Editing a minibinder against an Aeribacillus phosphotransferase B domain protein

The target is the sporulation initiation phosphotransferase B C-terminal domain-containing protein from Aeribacillus, or possibly one domain of it: MADQRERWSIVDALSHSRHDWMNKLQLIKGHLSLKKYDRVKEIIDEIVVDAKQESKLCNLNMPSFAELLLTYNWKGHLLILDYEVLGEAMDCSSLDEEMFHFTTDLFQILNQNIDKKQENHITVTLELFKTENNVRFFYDFNGILTDDKTLLTFLKQYQSDAITIQQIHFDTYEFTLMVSKS

The starting design is a 68-residue minibinder: MARFRRAFRPIFRRIKQKLDALELQLEAAEAGLIELSPEEQERIREAYRENERVYERYERRYERRYGR

A model of the two together, with the target as the first chain:
Amino acid sequence: MADQRERWSIVDALSHSRHDWMNKLQLIKGHLSLKKYDRVKEIIDEIVVDAKQESKLCNLNMPSFAELLLTYNWKGHLLILDYEVLGEAMDCSSLDEEMFHFTTDLFQILNQNIDKKQENHITVTLELFKTENNVRFFYDFNGILTDDKTLLTFLKQYQSDAITIQQIHFDTYEFTLMVSKS
Amino acid sequence: MARFRRAFRPIFRRIKQKLDALELQLEAAEAGLIELSPEEQERIREAYRENERVYERYERRYERRYGR
């Protein structure tokens, strides 16, 4: 049996998922007890939207990238992740390894260089252009960078045959990166 | 421009969900459905105010980006 200290297990993932669903159910029960039926409907609608977004992420044939995003917030990071997938489903398998690698490194650098006393958010937006067989990944940071030199050096020196990285705007409190196929 | 607006949507949604959950606890205590000590209630109110400040900070960033 594999040492659990060295790997993330499916049991760990299922436990985190159960905790998240139990929290959602407790919110629903609480609003029901206060007779806030419109809020209950809104909460259920939000859960459905989230489930559809998760399905869209999982249907891109990017299993490593999807696993990274789906489990990120369970691992105690300072950086808070949200994602959104826009457009029709398409096969992005050729990008899985590179996007996993880039995103893992980017998030590691951010966690080491953001202000611990503030909420720091990263939003990953996937724009799918099925008819053009194209996809773009946007990384939008909002928070406070404590040191931007490691991050800027990483971005300038990142070399890949598969992806191109553009800095759209950049300052201490916010930046936007666009990542596209080379 | 619409793409940048969409990037802020998950942040605002997450903060609103936190505010809703905190408010629910205080309202449930007022209704007698749960028991919260005065210290627990004050911690929840402080968390609520902190998340309101975070929301306002992101509102200002949003308006700076799109209000020009």

The site spans two kinds of target surface. Its strands and neighboring loops are rich in acidic residues, including D82, E84, E119, D140 and E174, with H121 and N142 among them. Its helices offer a more hydrophobic patch made of L27, G30, H31 and L34. The binder lays its first helix across both, while its second helix reaches the target around N142 and Y173.

Every structure here is computed, and every binding outcome is a prediction drawn from a modeled interface, with nothing measured. Each step edits the baseline, meaning the best design so far, and edits always name binder residues.

Step 1 combines F4Y, A7E and R14E. Binder F4 rests on target T176, and A7 touches target D140 and makes a backbone hydrogen bond to T123. Binder R14 lies against target I80, hydrogen bonds to the backbone of L81 and forms a salt bridge with D82. Introduce these edits and what you get is a steep decline in predicted binding. The variant has no reliable pose. Adding negative charges beside acidic strands is a likely cause, though this step cannot separate the edits.

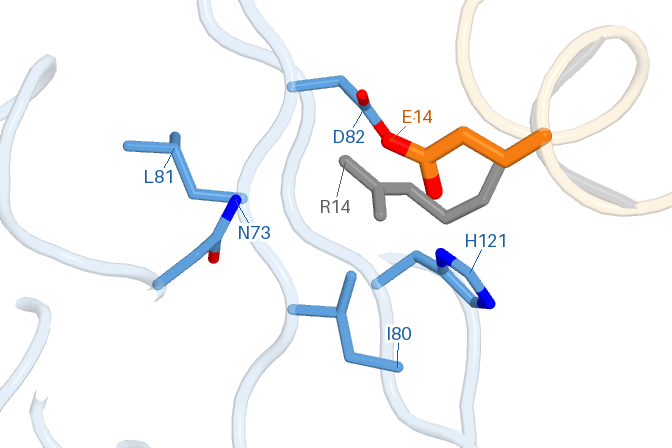
R14E laid onto the earlier pose near target I80, L81 and D82, with the old side chain gray, the new one orange and target residues blue. The close-ups each come from a single predicted structure, whose polar contacts are dashed; some don't hold up in repeat predictions, and the text doesn't count them.

Step 2 makes R9W, N51S and Y58F. Binder R9 pairs with target E84, N51 has no steady partner, and Y58 sits on target H121 and N142, hydrogen bonding to the latter's backbone. The set is predicted to be neutral for binding and is not kept. In a shifted pose, W9 only grazes target E84, while F58 keeps the ring's packing without the hydrogen bond.

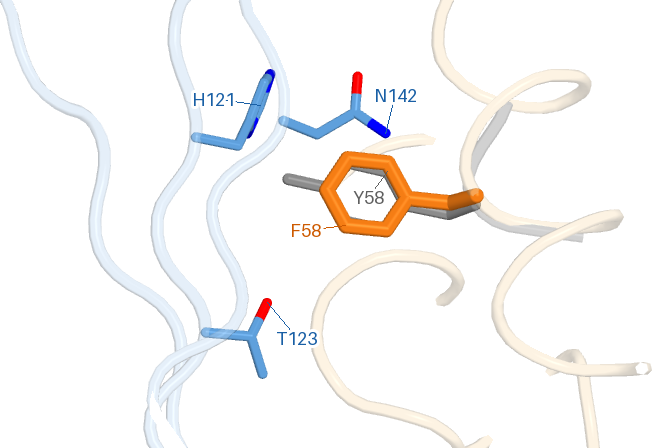
Y58F beside target H121, T123 and N142, with the old binder laid onto the new pose.

Step 3 makes R13E, K18E, E27I and Y58E. Binder R13, K18 and E27 form salt bridges with target D50, E119 and K36 respectively, and Y58 covers target H121 and N142. The computed verdict is greatly reduced binding. No dependable pose emerges, plausibly because the charge pairs are lost and the new glutamates would face an already negative surface.

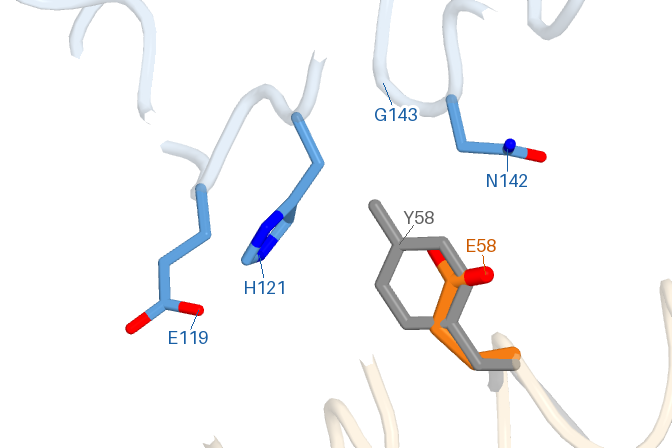
Y58E laid onto the earlier pose near target E119, H121 and N142.

Step 4 examines V54T, at a second-helix valine that just brushes target E119. Predicted binding is enhanced by it, and the variant becomes the baseline. The threonine touches target E119 just as lightly, while binder R14 gains packing against target D82. The local contacts do not explain the improvement.

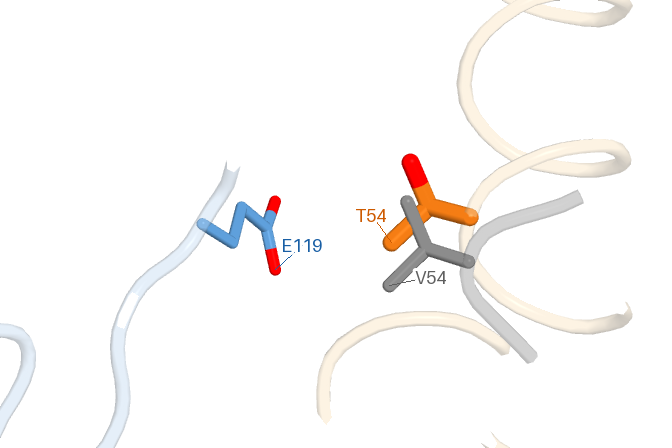
V54T next to target E119.

Step 5 brings in R6M, K18A, T54L and Y58M. Binder R6 pairs with target E84 and touches L86, K18 pairs with target E119, and T54 grazes that same glutamate. Binder Y58 lies on target H121 and N142. The variant's modeled binding underperforms the baseline by a wide margin. The binder moves, M6 and A18 find no steady partners, L54 makes only glancing contact, and M58 holds only target N142. Losing salt bridges together with the ring probably accounts for the drop.

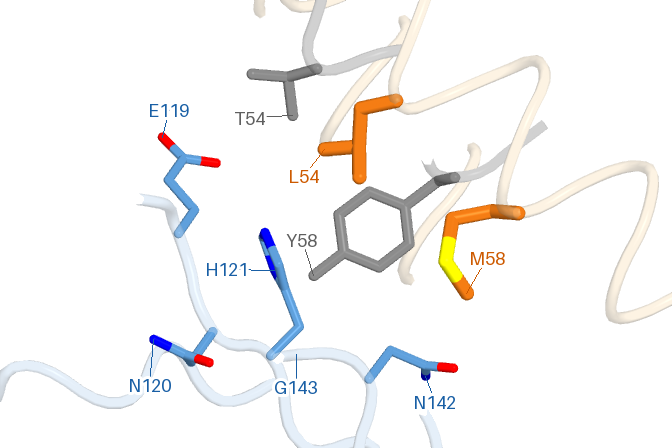
Y58M and T54L near target E119, H121 and N142.

Step 6 is R3H, in the binder's opening loop. The arginine pairs with target E127 and rests on F138, but also sits near the target's positively charged R136. The variant's predicted affinity is maintained, and the baseline stays. The histidine meets target T125, F138 and D140, hydrogen bonding to D140. This looks like an even trade for the salt bridge.

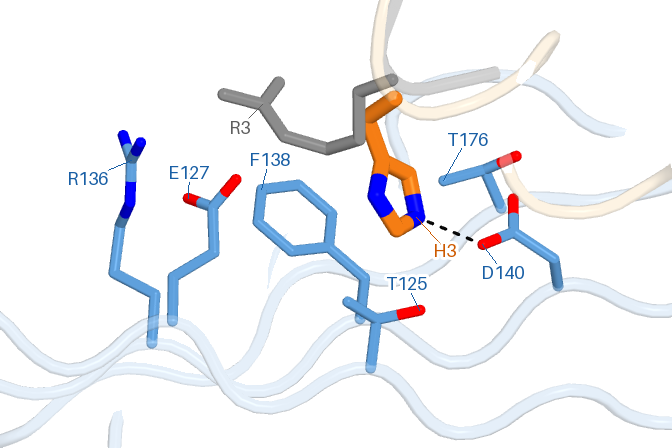
R3H among target T125, E127, R136, F138 and D140.

Step 7 makes R9K, L24I and L33T. Binder R9 pairs with target E84, L24 fills the target's L27, G30, H31 and L34 patch, and binder L33 touches target S33 and L34. Introduce these and what you get is no real shift in predicted binding, so they are left behind. Binder I24 keeps most of the patch, while K9 and T33 lose steady contact. That suggests positions 9 and 33 contribute little.

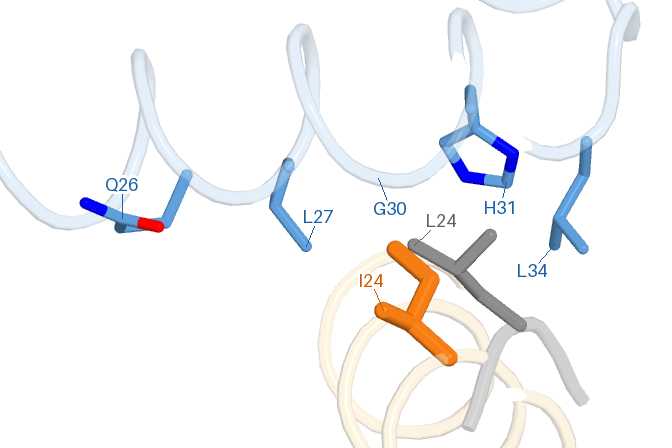
L24I by target L27, G30, H31 and L34.

Step 8 is R14M alone, replacing the first-helix arginine that engages target I80, the L81 backbone and D82. R14M is predicted to be strongly unfavorable for binding, and the variant cannot be placed with confidence. Methionine is long and flexible like arginine, but its side chain has no charge and donates no hydrogen bonds. The arginine's charged tip therefore appears to anchor the helix to this strand, and its loss could be enough to explain step 1.

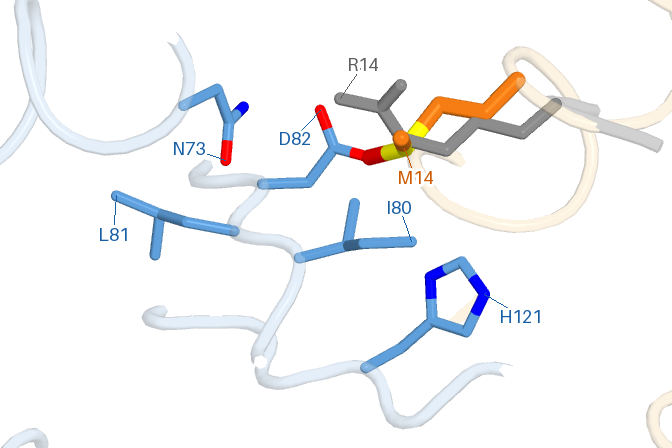
R14M with target I80, L81 and D82.

Step 9 combines R3H, A28L, R57M and Y58F. Binder R3 contacts target E127 and F138, A28 barely reaches target L34, and R57 skims target Q118. Binder Y58 sits on target H121 and N142 and hydrogen bonds to the backbones of E119 and N142. The computed verdict is improved binding, and all four edits enter the baseline.

Binder L28 now lies against target G30 and L34, and F58 against target E119, H121 and N142. Binder H3 hydrogen bonds to target E127, while M57 stays peripheral. The leucine's added hydrophobic contact is an appealing explanation, since glycine leaves room for a partner's side chain, but no variant isolates it.

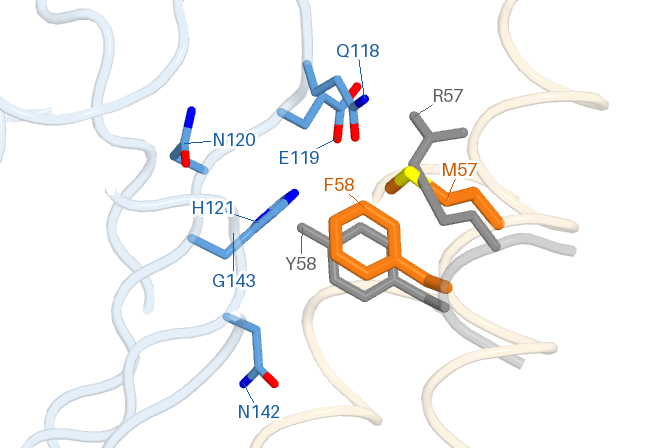
Y58F and R57M near target Q118, E119, H121 and N142.

Step 10 examines R13H, L24K, A31M and R61Q. Binder R13 pairs with target D50, L24 covers target L27, G30 and H31, and A31 grazes target L34. Binder R61 engages target Q118, G143 and Y173. Predicted binding is sharply diminished by the set, leaving no trustworthy pose. Putting a charge into the hydrophobic patch and giving up the bridge to target D50 are both plausible causes.

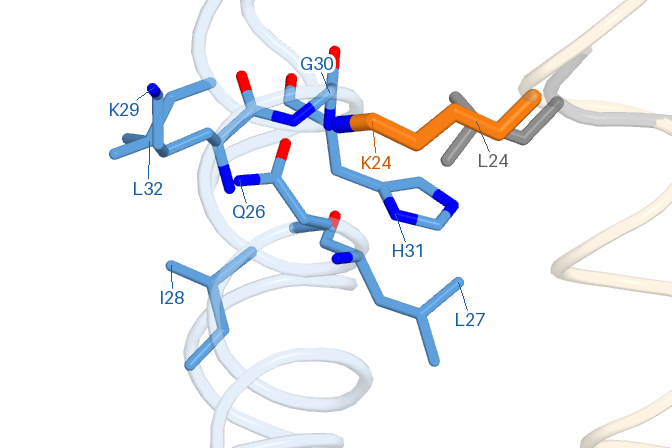
L24K laid onto the earlier pose by target L27, G30 and H31.

Step 11 is F58L, replacing the ring that spans target E119, H121 and N142. The variant's modeled binding underperforms the baseline. Leucine reaches only target N142, as methionine does in step 5. Being hydrophobic is apparently not enough here, and a broad, flat ring seems better able to reach target H121 as well.

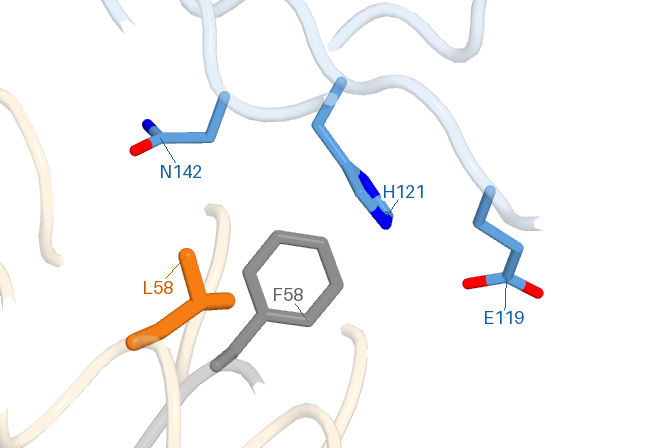
F58L beside target E119, H121 and N142.

Step 12 makes R14L, A21V, L24F and L28M. Binder R14 holds target I80, L81 and D82, while on the target's helical patch binder A21 brushes L27, L24 covers L27, G30 and H31, and L28 meets G30 and L34. The variant's predicted affinity decreases greatly. Binder L14 touches target D82 but cannot pair with it, V21 has no steady contact, F24 keeps its partners and M28 retains only target G30. Given step 8, the missing arginine is the leading suspect.

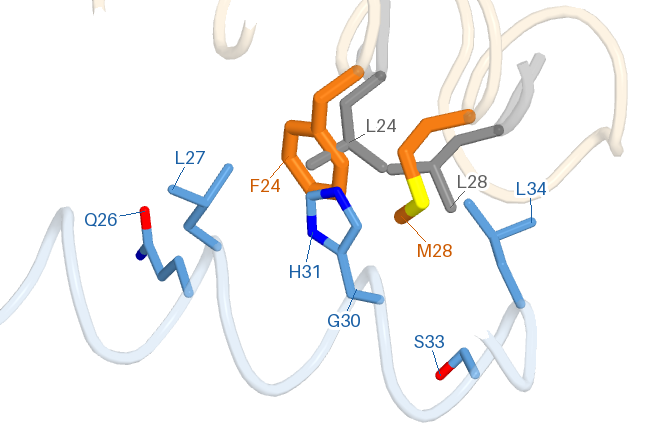
L24F and L28M near target L27, G30, H31 and L34.

Step 13 makes I11W, K18R and E27S. Binder I11 rests on target H121 and N142, K18 pairs with target E119, and E27 pairs with target K36 while touching L34. Introduce these and what you get is a decline in predicted binding. Binder R18 preserves its salt bridge, S27 does not, and W11 keeps only target H121. Binder F58 also loses target E119 and H121, so the bulky tryptophan may be crowding it.

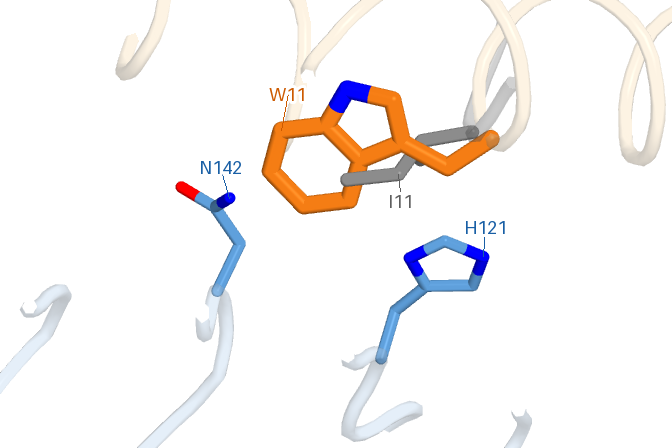
I11W next to target H121 and N142.

Step 14 combines F4L, A7D, P10M and R61H. Binder F4 touches target H169 and T176, A7 meets target T123 and D140, P10 rests on target D82, and R61 engages target Q118, G143 and Y173. The set is predicted to be neutral for binding and is not adopted. Binder M10 spreads over target D82, Y83, E84 and T123, and D7 hydrogen bonds to target N142 despite the like charge of D140 nearby. These gains may offset L4 losing contact and H61 keeping only target Y173.

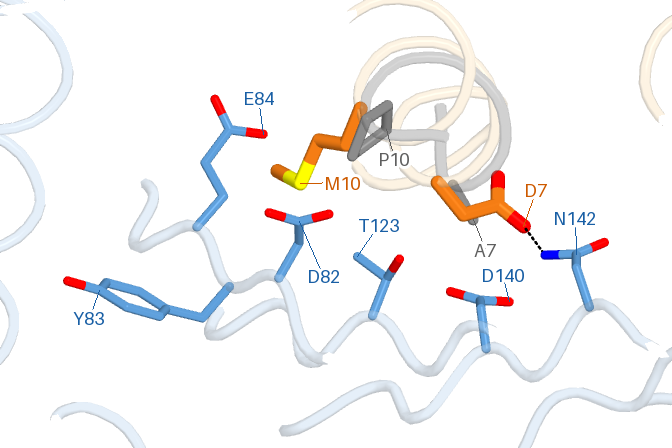
A7D and P10M with target D82, Y83, E84, T123, D140 and N142.

Step 15 is E50K, reversing a charge on the binder's second helix that has no steady target partner. The computed verdict is unchanged binding, and the baseline stands. The lysine finds no partner either, suggesting that extra positive charge does little when it is away from the interface.

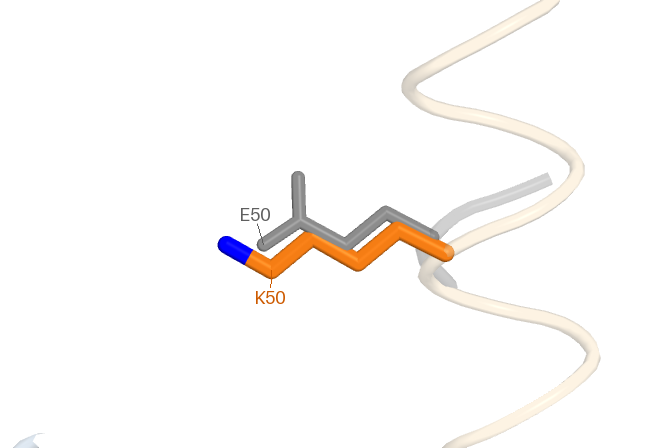
E50K, with no target residue close enough to be drawn.

Step 16 examines R6L, A7Q, E27T and F58R. Binder R6 and E27 pair with target E84 and K36, A7 sits by target T123 and D140, and F58 spans target E119, H121 and N142. Predicted binding is diminished by these edits. The binder settles differently, with L6 and Q7 out of steady contact, T27 touching only target L34, and R58 barely reaching the surface. The lost ring and salt bridges probably share the blame.

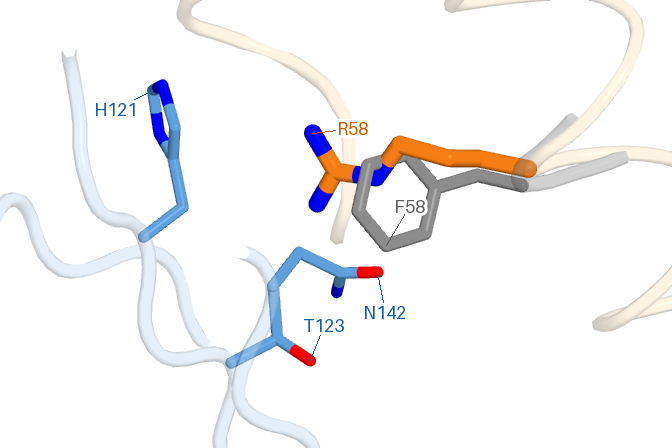
F58R near target H121, T123 and N142, with the old binder laid onto the new pose.

Step 17 makes F4P, P10L and R65K. Binder F4 touches target H169 and T176, P10 rests on target D82, and R65 hydrogen bonds to target H169 and pairs with E174. The variant's modeled binding outperforms the baseline, and all three edits are kept.

Binder P4 now meets target F138, L10 stays on target D82, and K65 bridges to both target D171 and E174. Binder Y66 also gains a hydrogen bond to target E174. The added charge pairing may help. So may moving proline from within the helix, where it interrupts backbone hydrogen bonding, to the start, where it fits easily. The step does not tell these effects apart.

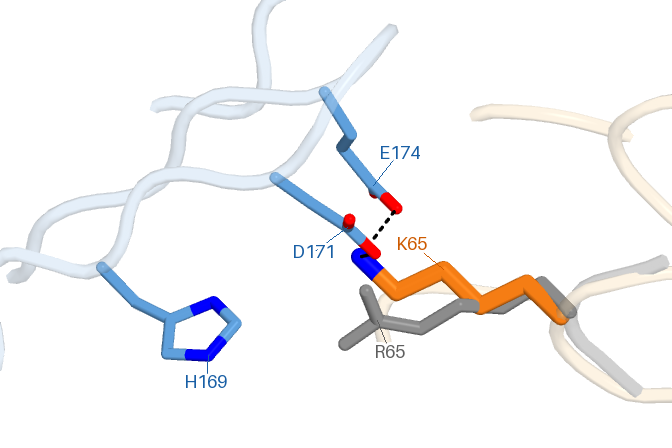
R65K beside target H169, D171 and E174.

Step 18 is M1L, at the binder's first residue, whose backbone hydrogen bonds to target E127. The variant's predicted affinity is maintained, so the methionine stays. Leucine only grazes target E127, which suggests that this terminal contact matters little.

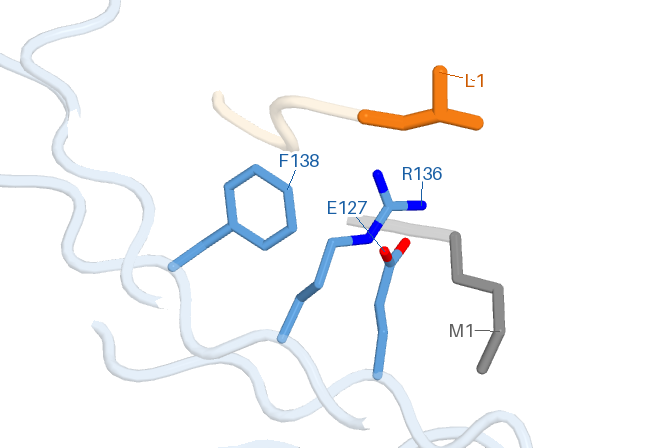
M1L near target E127, R136 and F138, with the old binder laid onto the new pose.

The best design is the one from step 17, carrying R3H, F4P, P10L, A28L, V54T, R57M, Y58F and R65K. Its interface is modeled with confidence, and it is predicted to bind far better than the starting design.

Its sequence is: MAHPRRAFRLIFRRIKQKLDALELQLELAEAGLIELSPEEQERIREAYRENERTYEMFERRYERKYGR

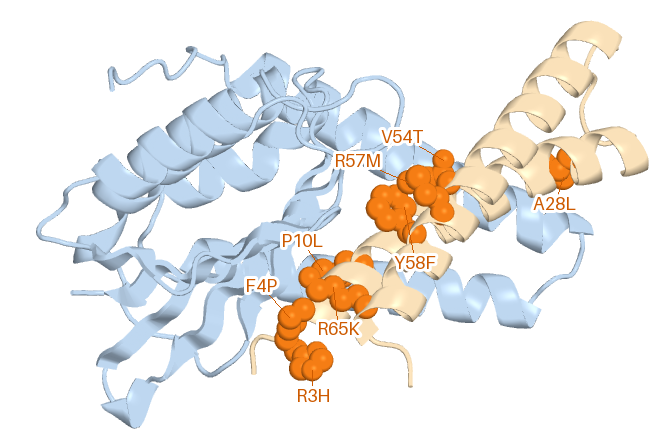
The whole final complex, with the target pale blue, the binder pale orange and side chains that differ from the start shown as orange spheres.

Against this target, the predictions most clearly favor arginine at binder position 14, bonded to target D82 and the L81 backbone, and an aromatic ring at 58, lying across target H121 and N142. Single edits support both, as well as threonine over valine at 54, though the reason for that preference is unclear.

Combined edits give more tentative support to aliphatic side chains at binder positions 24 and 28 on the target's helical patch, isoleucine at 11, and proline at 4 with leucine at 10. They also favor locally matched charges: positive at binder 6, 13, 18 and 65, facing target E84, D50, E119 and the D171 and E174 pair, and negative at 27, facing target K36. Binder positions 1, 3, 9, 33 and 50 look tolerant of the changes tried. The predictions weigh against replacing the arginine at 14 or the ring at 58 and, less certainly, against breaking the matched charge pairs, putting a charge at 24 or adding bulk at 11.